# Fitting a helical minibinder to the loops of a chagasin domain

A site made mostly of loops poses an awkward chemical problem. This one is rich in glycine and proline, with larger nonpolar and charged side chains scattered among them, so a partner must fit an irregular surface without burying polar groups unpaired. It belongs to the proteinase inhibitor I42 chagasin domain-containing protein from Geobacter pickeringii, and the sequence used may be just one domain of that protein.

Target: MRLAVGETHRLRLTGRGSAGYGWEMSVTGDGEAVRVTKEFLPLPPTLPTGGPLPPGYSRDEEVVITALAPGTATVRLVQRRAWEREKPPLKELLLGVRVTGRAGGAD

Starting binder, 84 residues: MNEFVEAAVKFFSEQYPFLTKKQLRLFRKALRKMVELMKKTGSAKLVERYARRFLKKVKSKLFRQIIKPYFKAFIKSLVDKYGR

Here is the predicted structure of the unmutated complex.
Amino acid sequence: MRLAVGETHRLRLTGRGSAGYGWEMSVTGDGEAVRVTKEFLPLPPTLPTGGPLPPGYSRDEEVVITALAPGTATVRLVQRRAWEREKPPLKELLLGVRVTGRAGGAD
Amino acid sequence: MNEFVEAAVKFFSEQYPFLTKKQLRLFRKALRKMVELMKKTGSAKLVERYARRFLKKVKSKLFRQIIKPYFKAFIKSLVDKYGR
Repeated sequence: MRLAVGETHRLRLTGRGSAGYGWEMSVTGDGEAVRVTKEFLPLPPTLPTGGPLPPGYSRDEEVVITALAPGTATVRLVQRRAWEREKPPLKELLLGVRVTGRAGGAD
Repeated sequence: MNEFVEAAVKFFSEQYPFLTKKQLRLFRKALRKMVELMKKTGSAKLVERYARRFLKKVKSKLFRQIIKPYFKAFIKSLVDKYGR
């Protein structure tokens, strides 16, 4: 993806926490080019009042990528169980991020 | 093996931050016992029986709902590690 300095990109990650899978994030390349945060989305309003959960309910997460400086970075997102380090991840996403200068750059 | 349980408990606490310290302690105890039973007996059926019995004793419907599918995933991992 391409971002100009000051732009943000938001990505929703489907949770599978009821089965023990969590999302893990890492950044390689120009680490100063981007700021990446990852947070759980809000719980349903019926919690914590003890309302029933849907079968297999899992919290989704949101990743926010903020472009800070020209450069390139790769954001790696893997979905795995913390206790199954020797197994391949359930899912893996590699997001290439190219950060360009101010809006209105060539082309 | 303690790492196996501790990783699961840490993950569980991060997913469900509204759970009490007592509920997390009960969850940890249950996981430790399942590991112990699997190591001692090699029997997934005995571990599943223990898990079912534990779930019947849980008073909170919400807590039971949360841990039940997690127990299934954890037992599967134990079978993979110790069963064959």

All structures and effects on binding described here were computed, not measured. Each mutant was made from the best design so far, called the template, and was compared with it.

## Binder helices 4 and 1

The first mutant carried Ala73→Arg in helix 4. The starting design had no reliable placement on the target, so Ala73 had no contacts to report. The predicted effect was negative, and the swap was dropped. The mutant had no reliable placement either, which left the loss unexplained.

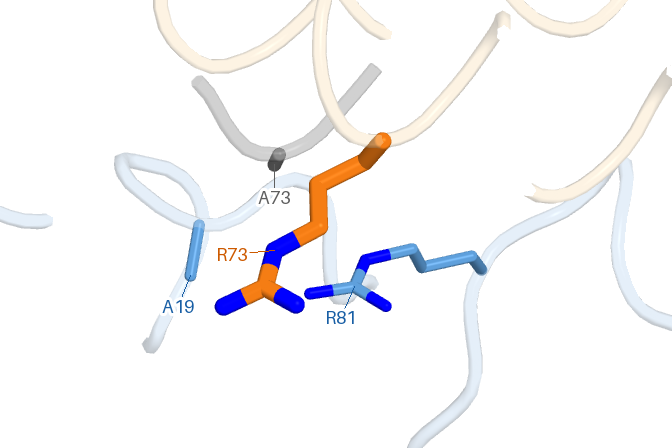
Ala73→Arg is shown near the target's Ala19 and Arg81, with the old side chain gray, the new one orange and target residues blue, as in all the close-ups. The close-ups each come from a single predicted structure, whose polar contacts are dashed; the text follows the consensus of the predictions, so the two can differ.

Gln65→Glu put a negative charge on the same helix, at another residue with no known partner. Computed binding stayed about level, and Gln65 was retained. The position of the binder remained uncertain.

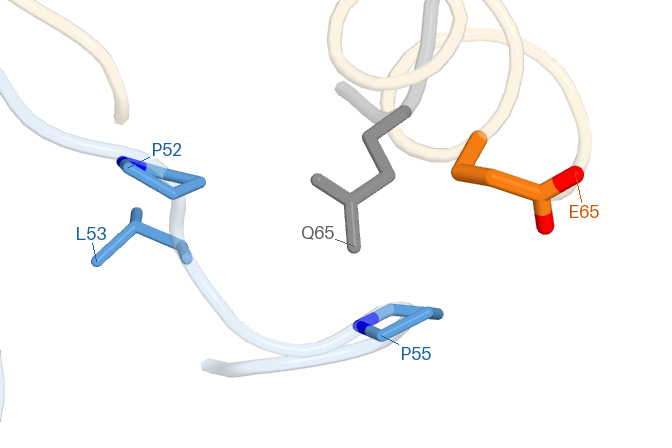
Gln65→Glu is shown with the target's Pro52, Leu53 and Pro55.

Phe11→Ser replaced a large aromatic residue in helix 1, again with no contacts that could be assigned. It was predicted to boost binding, and this mutant became the template. The binder now had a credible placement, with Ser11 just grazing the target's Gly20, Ala82 and Trp83. Since serine made so little contact, the likely benefit was room: the phenyl ring may have kept the helix from settling against the target.

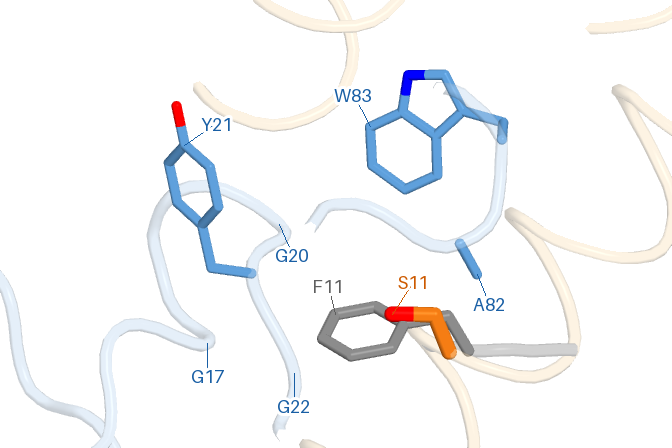
Phe11→Ser is shown with the target's Gly17, Gly20, Tyr21, Gly22, Ala82 and Trp83.

## The target's Trp83 and nearby charges

Asp80→Ala removed a helix 4 carboxylate that formed a salt bridge with the target's Lys87. The swap was predicted to be harmless but offered no gain, so Asp80 stayed. Ala80 made no lasting contact. The ion pair was apparently dispensable, as often happens when water competes for both charges.

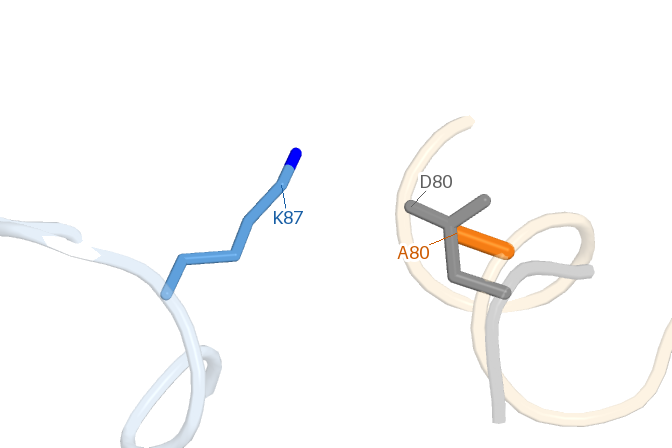
Asp80→Ala is shown with the target's Lys87.

Ser77→Leu changed a helix 4 residue that hydrogen-bonded to the target's Trp83 and Glu84 and also lay against Glu84. Computed binding went down. The mutant could no longer be placed reliably, perhaps because leucine was too bulky for so close an approach, although the lost hydrogen bonds were also a possible cause at this stage.

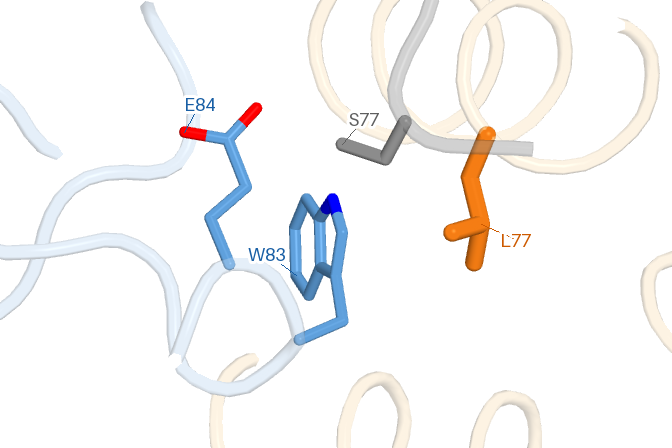
Ser77→Leu is shown with the target's Trp83 and Glu84.

In helix 1, Ala7→Ser added a hydroxyl to a side chain resting on the target's Ala82 and Trp83. This was predicted to be harmful. The binding geometry became uncertain, suggesting that a polar group was unwelcome against the target's methyl group and indole ring.

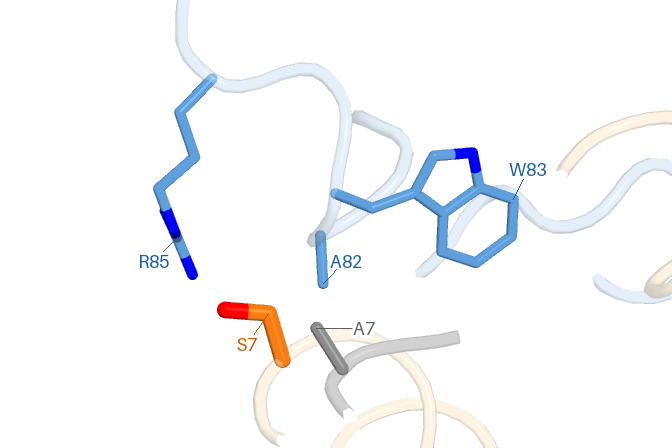
Ala7→Ser is shown with the target's Ala82, Trp83 and Arg85.

Phe74→Leu exchanged an aromatic side chain for an aliphatic one where helix 4 met the target's Trp83. The predicted effect was negative. Leu74 still touched Trp83, the binder's Ser77 now leaned on it too, and the binder's Gln15 gained contacts with the target's Phe40 and Arg59. However, the binder's Ala7 lost Ala82 and Trp83, and its Ala8 also lost Trp83. The phenyl ring may have helped hold the arrangement in which both helices reached the tryptophan.

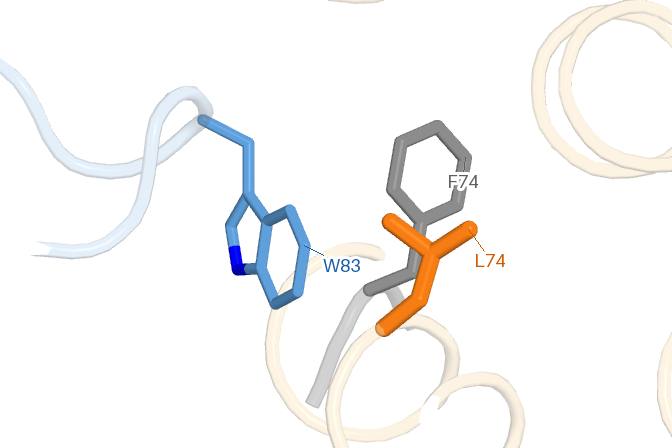
Phe74→Leu is shown with the target's Trp83.

Ala7→Thr revisited the binder residue lying on the target's Ala82 and Trp83. It was predicted to diminish binding. As with serine, no dependable placement emerged. Threonine's extra methyl evidently did not make up for its hydroxyl, and its branching also suits a helix poorly.

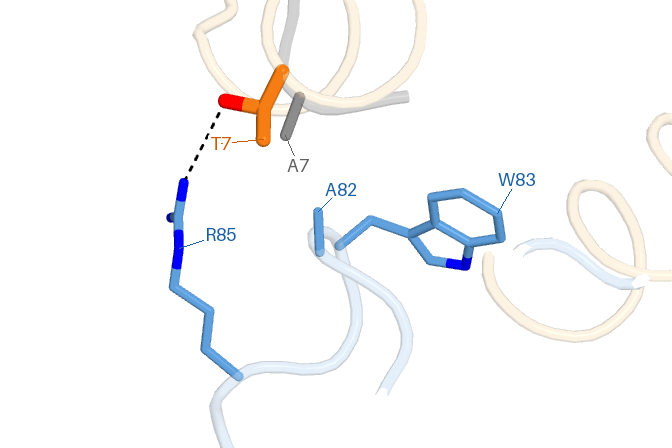
Ala7→Thr is shown with the target's Ala82, Trp83 and Arg85.

Next door, Ala8→Ser altered another binder methyl group in contact with the target's Trp83. Computed binding fell, and the template remained the Ser11 design. This mutant also lacked a clear placement, consistent with a need for nonpolar surface here, though serine's weaker preference for helices could have contributed.

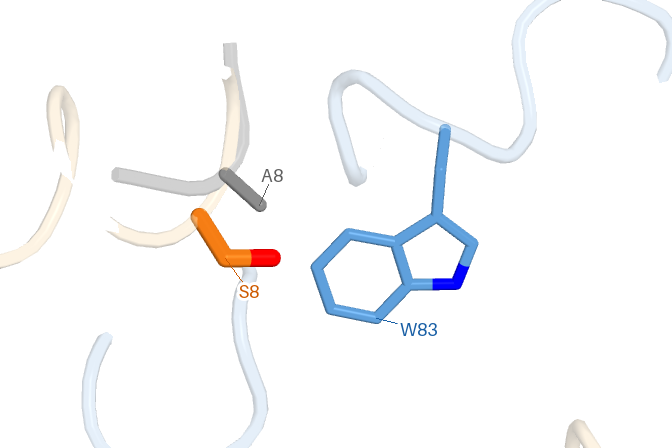
Ala8→Ser is shown with the target's Trp83.

Lys76→Ala removed a positive charge on helix 4 that sat close to the like charge of the target's Lys87. The predicted effect was neutral, and the swap was not adopted. Ala76 had no persistent partner, while the binder's Gln15 picked up a contact with the target's Phe40. Any repulsion between the flexible lysines had probably been weak.

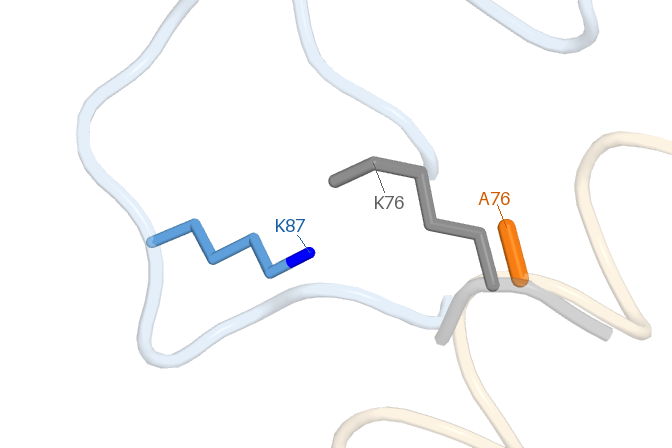
Lys76→Ala is shown with the target's Lys87.

## The target's Leu53 and Gly17 loops

Ile66→Tyr changed a helix 4 residue that only brushed the target's Leu53. Computed binding went up sharply, and the mutant became the template. Tyr66 lay against Leu53 and hydrogen-bonded to its backbone, while the binder's Phe18 gained contacts with the target's Gly51 and Leu53. Loops often leave backbone groups free, and tyrosine probably suited this one by supplying both a polar partner and a broad ring for the leucine.

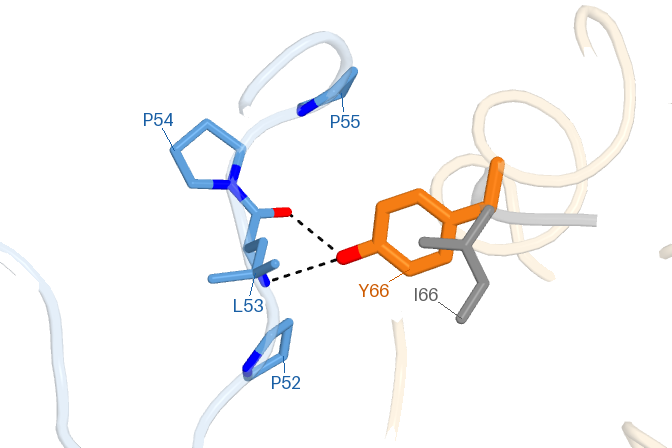
Ile66→Tyr is shown with the target's Pro52, Leu53, Pro54 and Pro55.

Ala7→Leu/Gln15→Glu/Ala44→Lys combined three swaps. Ala7 rested on the target's Ala82 and Trp83, Gln15 in helix 1 touched the target's Gly17 and hydrogen-bonded to the backbone of Tyr57, and Ala44 in helix 3 had no regular contact. Together they were predicted to be harmless, with no gain, and the set was not kept. Leu7 preserved alanine's contacts, and Lys44 found no partner. Glu15 stayed on Gly17 but lost the Tyr57 bond, while it and the binder's Glu14 formed backbone hydrogen bonds with the target's Arg59. Opposing effects could have cancelled, but the fit of leucine suggested that size had not been the problem at position 7.

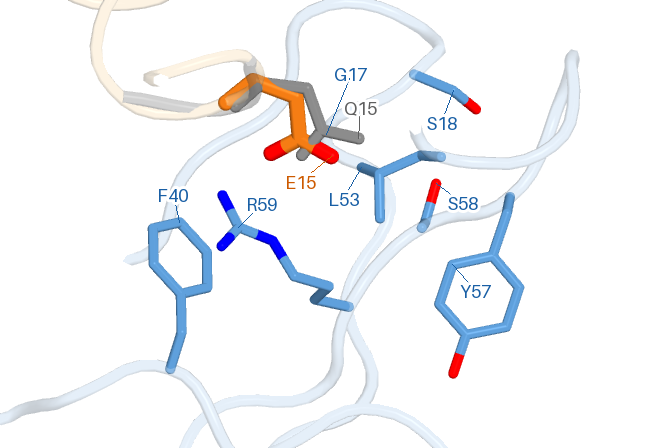
Gln15→Glu is shown with the target's Gly17, Ser18, Phe40, Leu53, Tyr57, Ser58 and Arg59.

Tyr70→Asn shortened a helix 4 residue that hydrogen-bonded to the backbone of the target's Gly17 and lay across Ser18, Gly20 and Trp83. The predicted effect was strongly negative. Asn70 merely skimmed those last three residues and made no bond to Gly17. Although asparagine can form hydrogen bonds, it probably lacked both the reach and the flat surface needed to link the glycine-rich loop with the tryptophan.

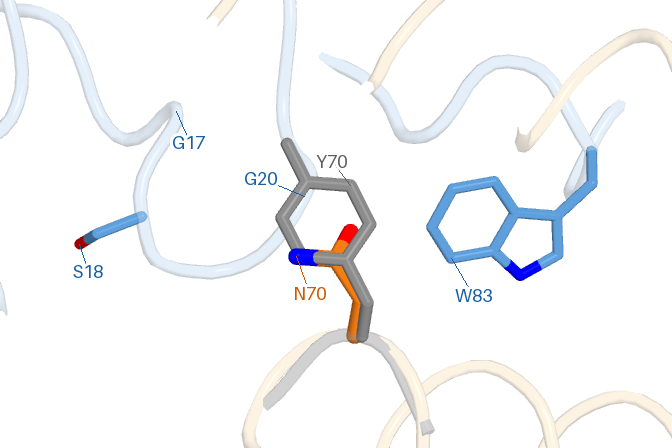
Tyr70→Asn is shown with the target's Gly17, Ser18, Gly20 and Trp83.

Tyr16→His altered a residue in the binder loop after helix 1, where it pressed against the target's Leu53. The swap was predicted to be harmful, so Tyr16 stayed. His16 kept no stable contact, and the binder's Phe18 shifted off the target's Pro52 and Leu53 toward Gly50. The smaller, more polar ring seemed to loosen the whole aromatic cluster around Leu53.

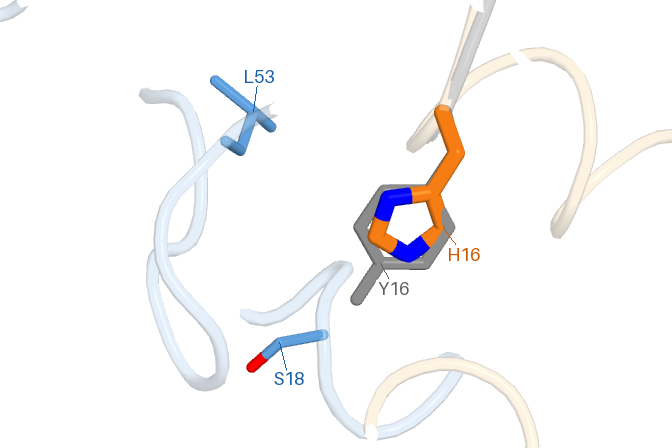
Tyr16→His is shown with the target's Ser18 and Leu53.

## The target's Arg81, Trp83 and Pro55

Phe4→Leu/Ala7→Leu/Ala73→Trp changed both contacting helices. Phe4 had touched the target's Trp83, Ala7 its Ala82 and Trp83, and Ala73 its Arg81. The combination was predicted to be helpful and became the template. Each new side chain kept its predecessor's partners, while the binder's Ser77 lost its hydrogen bond to the target's Glu84. The leucines may have fitted the tryptophan more snugly, or Trp73 may have covered more of the arginine. No swap was tested alone, so none could take the credit.

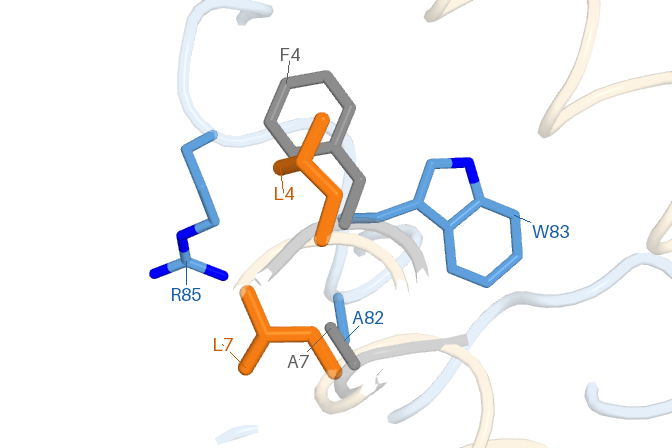
Phe4→Leu and Ala7→Leu are shown with the target's Ala82, Trp83 and Arg85.

Pro69→Arg replaced a helix 4 proline in marginal contact with the target's Ser18 and Ala19. It was predicted to diminish binding and was set aside. Arg69 reached the target's Pro55, the binder's Trp73 gained Ala19, and its Ser77 regained the bond to Glu84. Against that, the binder's Phe18 lost the target's Gly51, and Tyr70 lost its hydrogen bond to Gly17. The long side chain, or the loss of proline's backbone constraint, may have shifted the helix and traded valuable contacts for lesser ones.

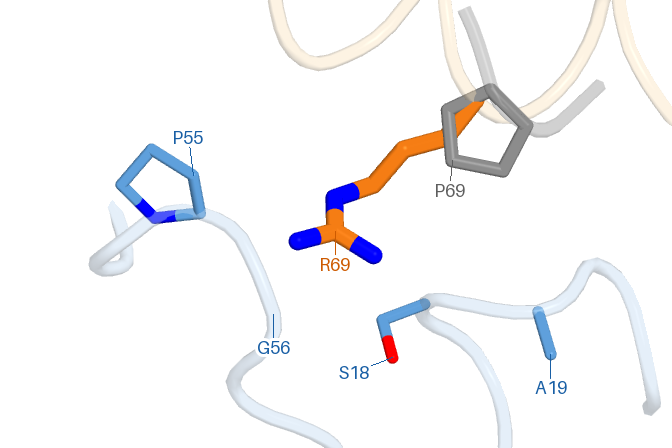
Pro69→Arg is shown with the target's Ser18, Ala19, Pro55 and Gly56.

Leu4→Trp enlarged a helix 1 residue that rested on the target's Trp83. Computed binding dropped steeply, and Leu4 was retained. The mutant had no trustworthy placement. Phenylalanine and leucine had both been accommodated here, so the larger indole probably exceeded the available space.

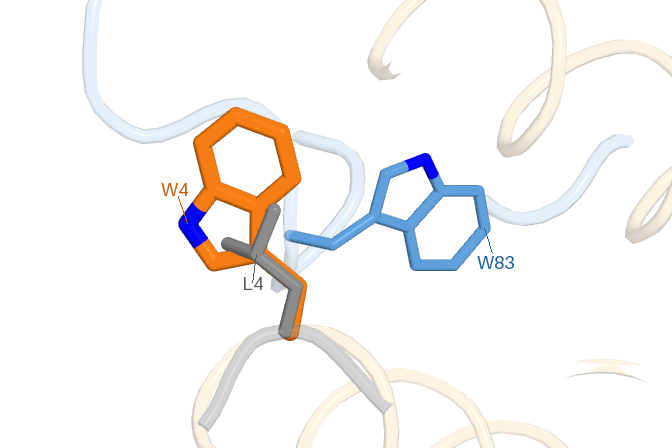
Leu4→Trp is shown with the target's Trp83, with the mutant laid onto the template's pose.

Ser77→Gly removed the side chain of a binder residue that still hydrogen-bonded to the target's Trp83. Computed binding was essentially unchanged, and Ser77 stayed. Gly77 hardly met the tryptophan, the binder's Leu7 lost contact with it, and Trp73 gained a backbone hydrogen bond to it. Since glycine was tolerated, the earlier penalty for leucine at position 77 more likely came from bulk than from missing hydrogen bonds.

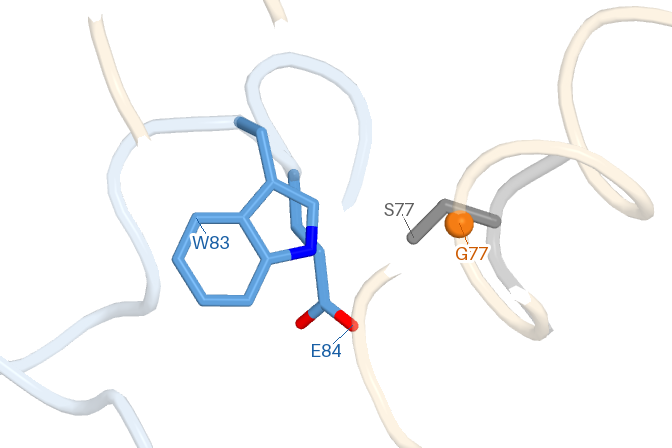
Ser77→Gly is shown with the target's Trp83 and Glu84.

## The assembled interface

The best design carried Phe4→Leu/Ala7→Leu/Phe11→Ser/Ile66→Tyr/Ala73→Trp. Its predicted binding was far better than that of the start, and its interface was modelled with confidence.

Final binder: MNELVELAVKSFSEQYPFLTKKQLRLFRKALRKMVELMKKTGSAKLVERYARRFLKKVKSKLFRQYIKPYFKWFIKSLVDKYGR

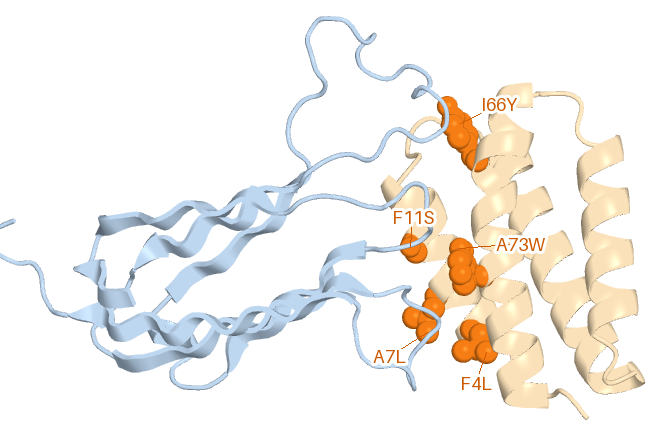
The whole final complex is shown with the target pale blue, the binder pale orange and the side chains that differ from the start as orange spheres.

The predictions favored a largely nonpolar cradle for the target's Trp83, formed by the binder's Leu4, Leu7, Ala8, Tyr70 and Phe74. Position 4 accepted leucine or phenylalanine, positions 7 and 8 did best without a hydroxyl, and position 74 preferred phenylalanine to leucine. Small residues were favored at 11 and 77. Trp73 lay on the target's Arg81, though its own contribution was never isolated.

They also favored an aromatic cluster of the binder's Tyr16, Phe18 and Tyr66 around the target's Leu53, with the binder's Leu62 and Gln65 meeting the neighboring prolines. The largest computed effects included adding Tyr66 and removing Tyr70, each of which paired ring packing with a hydrogen bond to loop backbone, at the target's Leu53 and Gly17 respectively.

Removing either binder charge near the target's Lys87 made little predicted difference. The models argued mainly against excess bulk at binder positions 4, 11 and 77, serine at 7 or 8, threonine at 7, arginine in place of Pro69, and smaller polar replacements for Tyr16 or Tyr70.